# Side-chain replacements in a minibinder against a Moraxella sulfurtransferase

The surface covered by the binder was a largely helical patch of a sulfurtransferase from Moraxella, where tryptophan, proline and tyrosine rings lay among polar and charged side chains.

Target sequence: MNHLPSLDDDGHLKNHNDWTPKIAQRLADTIGVTLESEHYQIIGEVRAFFETYHHSPSTRPLIKHLMARLPNLDISNQKLQKLFNTGLVARHVNRIAGLPKPPNCL

Starting sequence of the 63-residue minibinder: SSEAEELLKKFSSEKLFELYAKLKKQGKIGNISFSEFLNKIAERYGVKSDEELIEAAKKLFKV

Modelled complex:
Amino acid sequence: MNHLPSLDDDGHLKNHNDWTPKIAQRLADTIGVTLESEHYQIIGEVRAFFETYHHSPSTRPLIKHLMARLPNLDISNQKLQKLFNTGLVARHVNRIAGLPKPPNCL
Amino acid sequence: SSEAEELLKKFSSEKLFELYAKLKKQGKIGNISFSEFLNKIAERYGVKSDEELIEAAKKLFKV
Repeated sequence: MNHLPSLDDDGHLKNHNDWTPKIAQRLADTIGVTLESEHYQIIGEVRAFFETYHHSPSTRPLIKHLMARLPNLDISNQKLQKLFNTGLVARHVNRIAGLPKPPNCL
Repeated sequence: SSEAEELLKKFSSEKLFELYAKLKKQGKIGNISFSEFLNKIAERYGVKSDEELIEAAKKLFKV
């Protein structure tokens, strides 16, 4: 499957099981981000959060989870904003990870 | 870094994660995170670039 699967009205994948690294890059292109190893480490941990807790993490749980799982990356809200070229970190990190829009997220 | 180096990083990182996902699905690396996968390769071979990690991963896991 080389084309983008179905997206919901907010631009997130409808089925997280359709996600691939190529889909992640296609979504990241829309916000001007070239995905590198740090991005894929973050994406992997966000998907692991979703598999464990059965929901997408909002901003505070997201940052807490990433800080605990990726201590060598010095995770902060500011670093995530820079890495993902967005002020809407929880929205676009989950979107690029192929996960639903988290609750109370723009 | 140059435009060529940034393009190689993009291509290599995507390929490295694809390799990781394939090996995990095949049961060849167990249930480890991508970060742990990268750390395992670096511990064995001391490599830093994504291209070096791809080649090291191929050697380590016989791919």

All structures and binding changes described here were predicted by a computational model, and none was observed experimentally. A script made each mutant from the parent sequence, meaning the best design up to that point.

## Binder helix 1 and its surroundings

Glu14→Asp + Lys22→Glu + Ile29→Val + Ser35→Leu was predicted to destabilize the complex. Binder Glu14 had rested against target Lys22, and Ser35, in helix 2, had hydrogen-bonded to target Gln41, while the other two positions had no steady contacts. The mutant could not be placed reliably. A shorter acid or a missing hydroxyl could have been responsible.

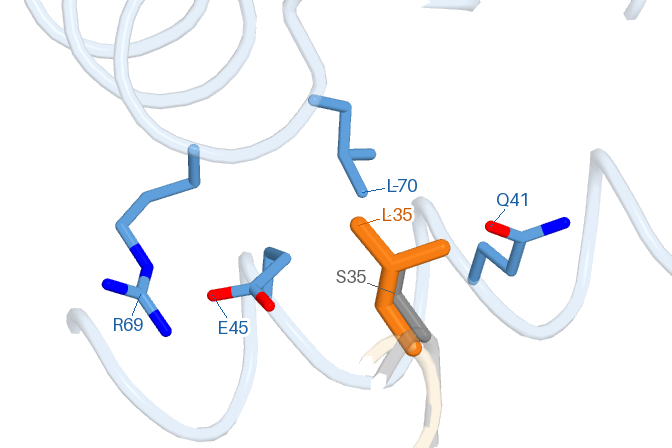
Ser35→Leu overlaid on the parent's pose near target Gln41, Glu45, Arg69 and Leu70, with the old side chain gray, the new one orange and target residues blue. These views use one predicted model apiece and draw its polar contacts as dashes; the text follows the consensus of the predictions, so the two can differ.

Lys10→Thr lowered computed binding. The long lysine had reached from helix 1 to target Gln25 and Thr34. No dependable structure emerged, but threonine, short and branched near the backbone, may have suited both that gap and the helix poorly.

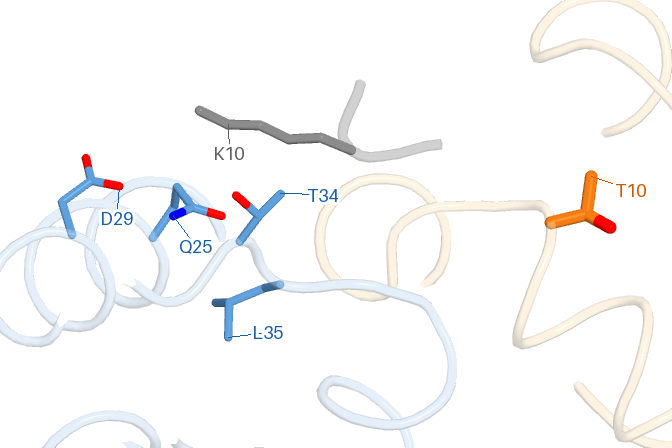
Lys10→Thr overlaid on the parent's pose near target Gln25, Asp29, Thr34 and Leu35.

Lys10→Asn + Ser12→Lys + Phe17→Trp + Glu18→Ile was predicted to boost binding and became the parent sequence. Asn10 kept the lysine's contacts and added hydrogen bonds to target Gln25 and the Leu35 backbone. Trp17 lay against target Trp19, Pro21 and Tyr40, as phenylalanine had, and its larger ring also reached Gly44. Lys12 made no steady contact, Ile18 only grazed target Pro21, and the unchanged Glu14 gained a salt bridge to target Lys22. Asn10 and Trp17 were plausible contributors, although this mutant isolated neither.

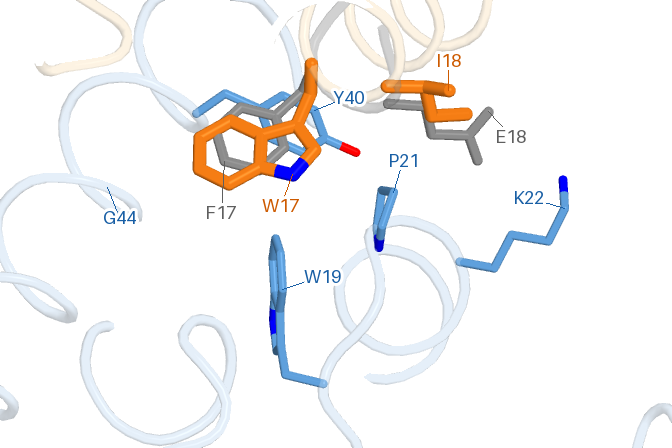
Phe17→Trp and Glu18→Ile with target Trp19, Pro21, Lys22, Tyr40 and Gly44.

Glu6→Lys + Ser13→Val + Glu14→Asp + Trp17→Ile was predicted to be strongly deleterious, and its placement was uncertain. In the parent sequence, Glu6 and Ser13 had hydrogen-bonded to target Thr34 and Ser37, respectively, Glu14 had formed the salt bridge, and Trp17 had covered the target's cluster of rings. Changing them together probably disturbed the whole contact face of helix 1.

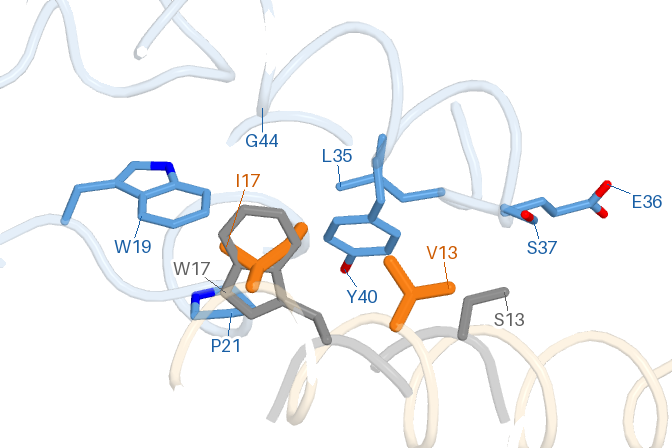
Trp17→Ile and Ser13→Val with target Trp19, Pro21, Glu36, Ser37 and Tyr40.

## The binder loop and the interface rim

Ser33→Thr was predicted to stabilize the complex and was carried forward. The loop serine had only brushed target Glu45 and Arg69, whereas threonine lay against Glu45 and hydrogen-bonded to it. Its extra methyl group may have helped orient the hydroxyl. The gain came despite lost hydrogen bonds from binder Ser13 and Asp50 to the target Ser37 side chain, and from binder Ser35 to target Gln41.

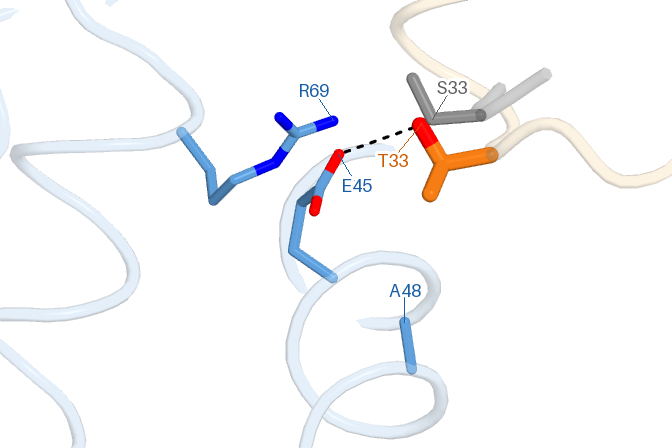
Ser33→Thr with target Glu45, Ala48 and Arg69.

With Ile18→Glu, which restored the starting residue, computed binding went up, and the replacement was kept. Both side chains scarcely reached target Pro21, so the contacts did not explain the result. Glutamate may simply have suited an exposed position on helix 1.

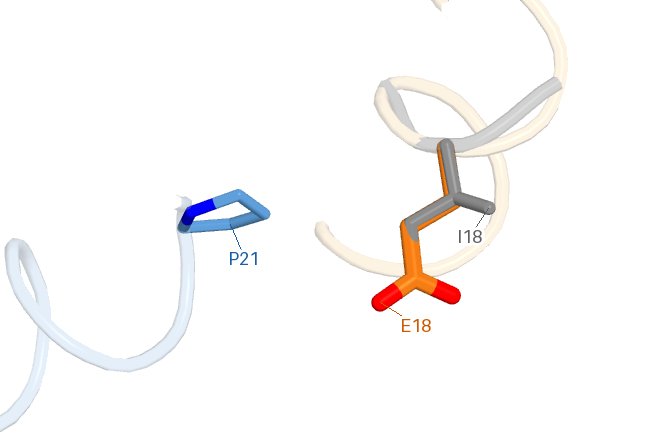
Ile18→Glu beside target Pro21.

Ser35→Phe made the design much less likely to bind, by the model. The serine had touched target Gln41 and, in this parent, hydrogen-bonded to Glu45. No reliable arrangement was found for phenylalanine, which lacks the hydroxyl and probably crowded this polar site.

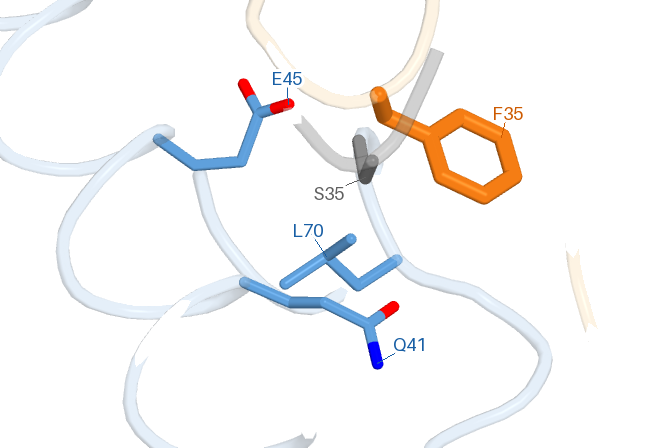
Ser35→Phe with target Gln41, Glu45 and Leu70.

## The contact face of binder helix 1

Ser13→Lys was predicted to diminish binding sharply. Serine had fitted against target Glu36 and Tyr40 while hydrogen-bonding to the Ser37 backbone. Lysine might have paired with the nearby acid, but no credible complex formed, suggesting that a close fit mattered more than complementary charge.

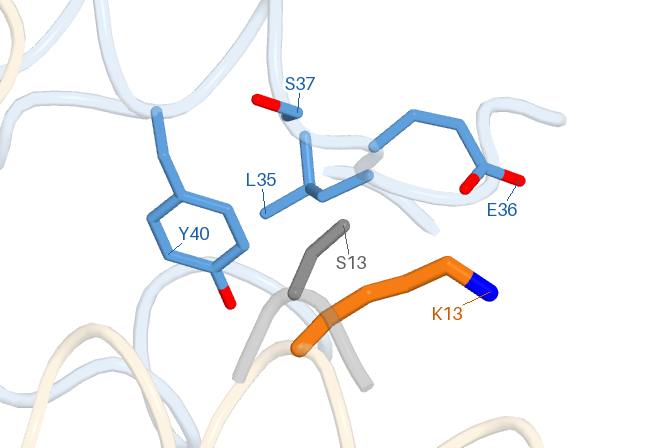
Ser13→Lys with target Leu35, Glu36, Ser37 and Tyr40.

Trp17→Phe was predicted to destabilize the complex severely, leaving the binder without a well-defined position. Tryptophan had spanned target Trp19, Pro21, Tyr40 and Gly44. This single reversion supported its contribution, presumably because the broad indole ring covered more nonpolar surface.

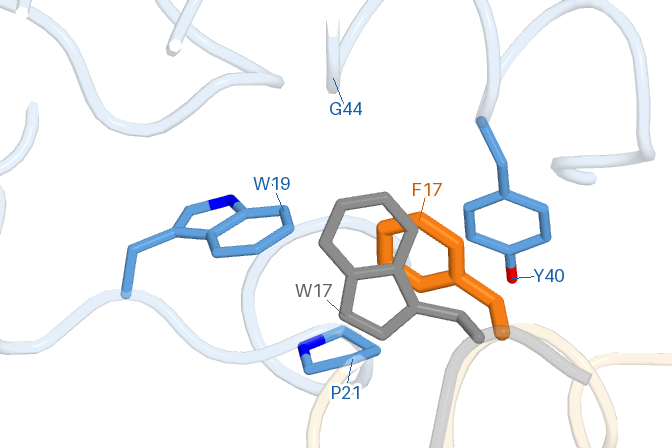
Trp17→Phe with target Trp19, Pro21, Tyr40 and Gly44.

Computed binding went down with Asn10→Glu. Asparagine had touched target Thr34 and hydrogen-bonded to Gln25 and the Leu35 backbone. Glutamate merely rested against Gln25, and binder Glu6 also lost its contact with Thr34. An amide can donate hydrogen bonds and a carboxylate cannot, which may account for the difference.

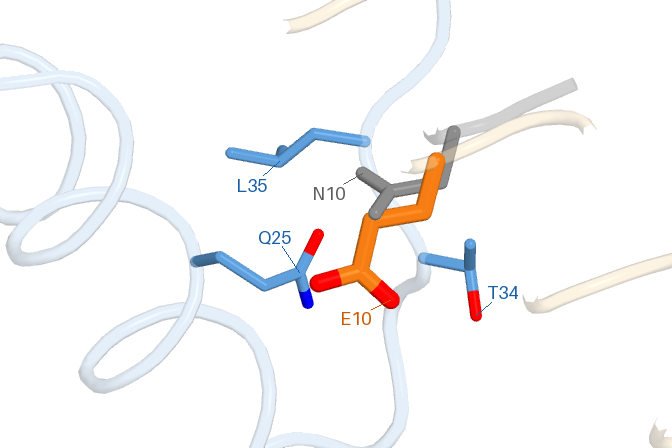
Asn10→Glu with target Gln25, Thr34 and Leu35.

Glu6→Arg was predicted to be beneficial and entered the parent sequence. Glutamate had touched target Thr34 but sat close to the like charge of target Glu36. Arginine retained the Thr34 contact and added a hydrogen bond to it, and probably relieved the repulsion as well.

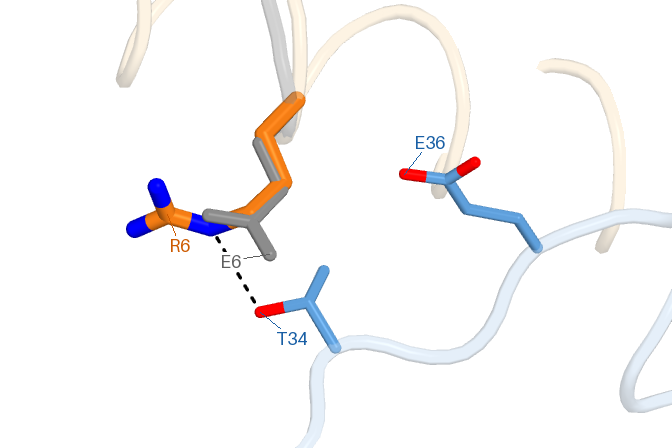
Glu6→Arg with target Thr34 and Glu36.

Trp17→Phe, now made in the parent carrying Arg6, was predicted to diminish binding, though less severely than before. Phenylalanine still met target Trp19, Pro21 and Tyr40 but fell short of Gly44. Binder Glu14 lost contact with target Pro21, while Ser13 settled against target Ser37. Reduced coverage by the smaller ring was again the likely cause.

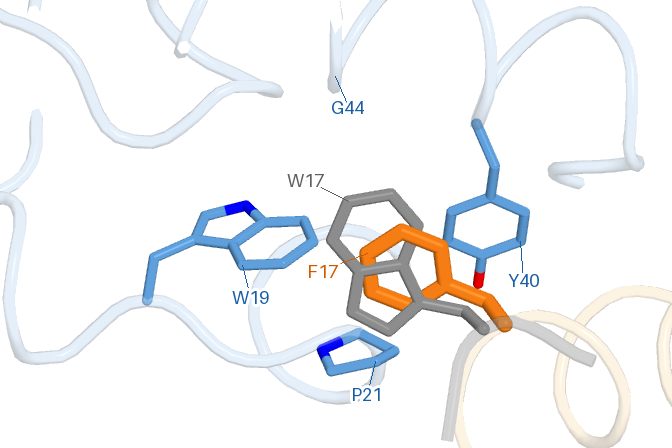
Trp17→Phe among target Trp19, Pro21, Tyr40 and Gly44.

## Binder helices 2 and 3 and their neighbours

Asp50→Glu, in helix 3, caused a large fall in computed binding. Aspartate had only skimmed target Ser37, and glutamate made no steady contact. On helix 1, Arg6 no longer nestled against target Thr34, Lys9 left target Glu36, and Asn10 lost its hydrogen bond to target Gln25. The binder may have shifted, but the local contacts did not explain why.

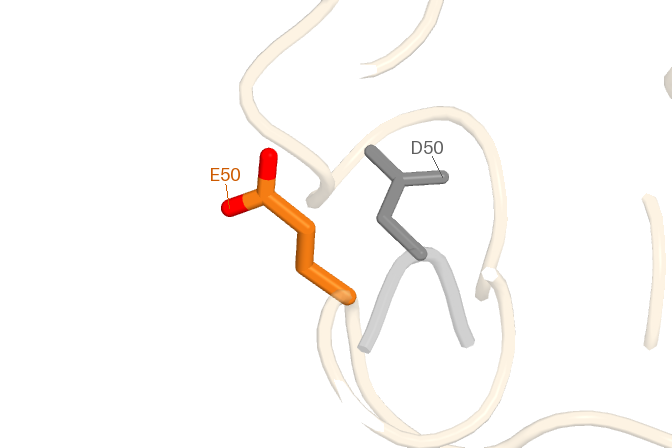
Asp50→Glu with the parent binder overlaid on the mutant's pose and no target residue near enough to draw.

Phe34→His was predicted to be highly deleterious, and the model could not position the mutant with confidence. Phenylalanine had pressed against target Tyr40 and Gln41 from helix 2. The smaller, more polar histidine probably made a poor substitute for this hydrophobic contact.

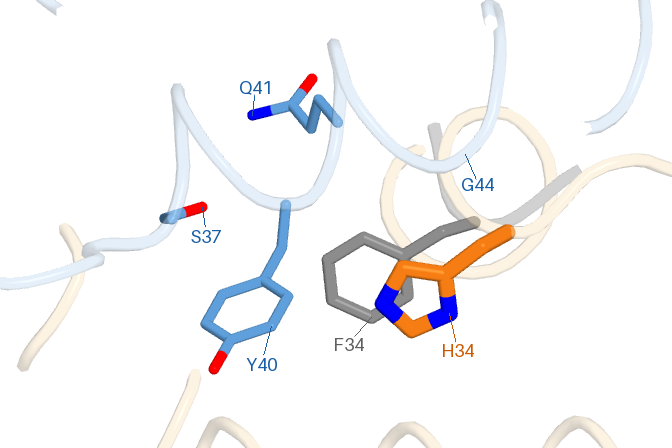
Phe34→His with target Ser37, Tyr40, Gln41 and Gly44.

The mutant Ser13→Arg + Thr33→His + Ser35→Leu + Leu38→Ser was far less likely to bind, by the model, and gave no trustworthy structure. It removed the hydroxyls of Ser13 and Thr33, which had bonded to the target's Ser37 backbone and Glu45, and altered Ser35 and Leu38, which had lain against target Gln41. The loss could not be assigned to any one replacement.

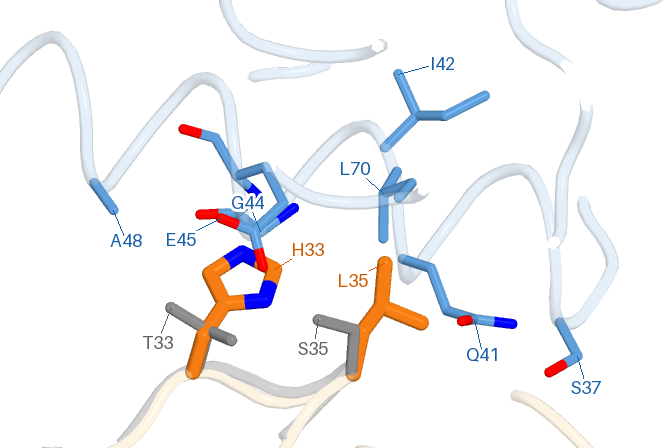
Ser35→Leu and Thr33→His overlaid on the parent's pose near target Gln41, Glu45, Ala48 and Leu70.

## Polar side chains along binder helix 1

Glu14→Asp was predicted to destabilize the complex. Glutamate had lain against target Pro21 and Lys22 and formed a salt bridge with the lysine. Aspartate exchanged these contacts for a hydrogen bond to target Tyr40. Since the charge was unchanged, the shorter reach was the likely cause.

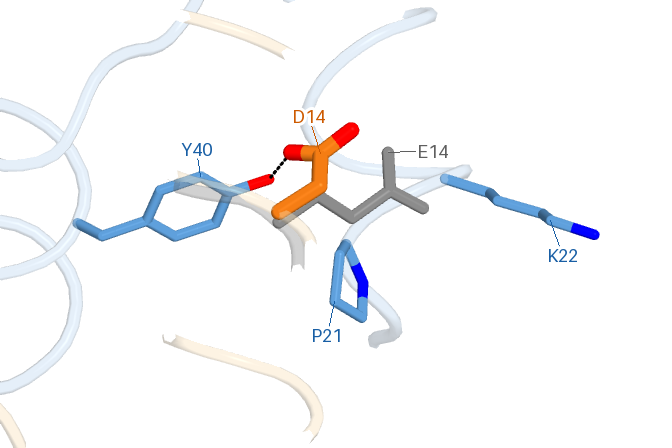
Glu14→Asp with target Pro21, Lys22 and Tyr40.

With Ser13→Phe, computed binding dropped steeply. The ring touched target Ser37 and Tyr40, and binder Asn10 gained packing against target Gln25, but the serine's backbone hydrogen bond and its contact with target Glu36 disappeared. As with lysine, a large side chain apparently could not replace a small hydroxyl close to the target backbone.

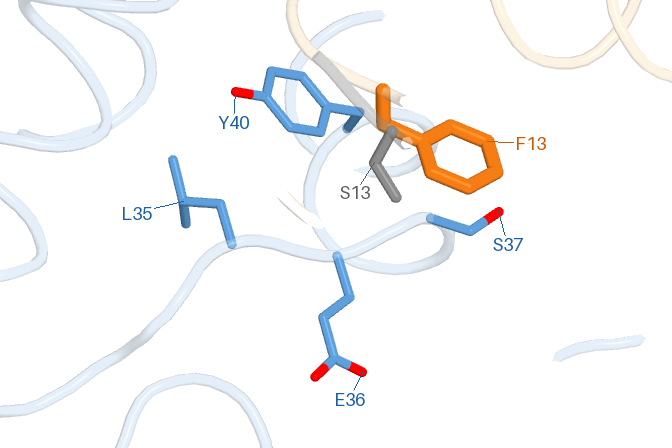
Ser13→Phe with target Leu35, Glu36, Ser37 and Tyr40.

Arg6→Lys was predicted to diminish binding greatly. Arginine had lain against target Thr34 and hydrogen-bonded to it, whereas lysine made only glancing contact with Thr34 and Glu36. Positive charge alone thus seemed insufficient, and the longer reach and flat guanidinium group of arginine probably mattered.

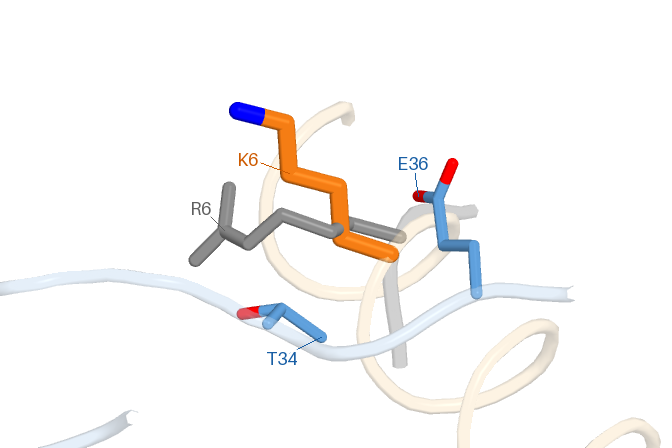
Arg6→Lys with target Thr34 and Glu36.

## The interface as a whole

The best design carried Glu6→Arg + Lys10→Asn + Ser12→Lys + Phe17→Trp + Ser33→Thr. By the model, it was far more likely to bind than the starting design, and its interface was predicted with confidence. Lys12 was never tested alone and made no steady target contact.

Final sequence: SSEAERLLKNFKSEKLWELYAKLKKQGKIGNITFSEFLNKIAERYGVKSDEELIEAAKKLFKV

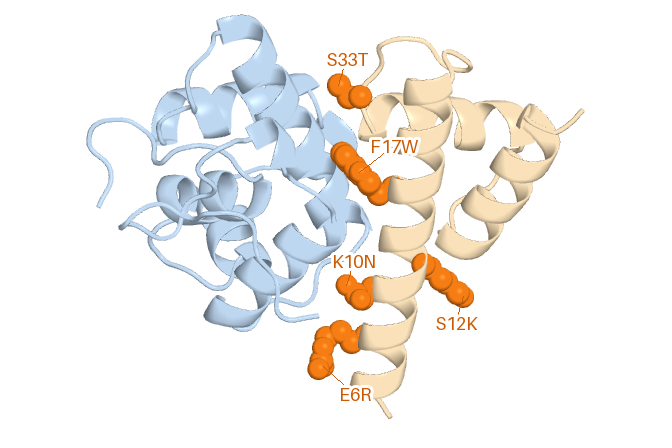
The final complex, with the target pale blue, the binder pale orange and side chains that differ from the start as orange spheres.

Against this target, the predictions favored an aromatic centre, with binder Trp17 across target Trp19, Pro21, Tyr40 and Gly44, and binder Phe34 against Tyr40 and Gln41. Around it they favored polar side chains of particular shapes: arginine at position 6 for target Thr34, asparagine at 10 for Gln25 and the Leu35 backbone, serine at 13 for the Ser37 backbone, glutamate at 14 for Lys22, and threonine at 33 for Glu45. Binder Lys9 and Leu38 also touched the target, and binder Glu36 formed a salt bridge with target Arg69, but none of these was tested individually.

The predictions disfavored bulky replacements for binder Ser13 and Ser35, a smaller ring at 17, a polar ring at 34, and threonine or glutamate at 10. Even conservative exchanges were best avoided at positions 6, 14 and 50, where keeping the charge but altering the side chain's length or shape lowered computed binding.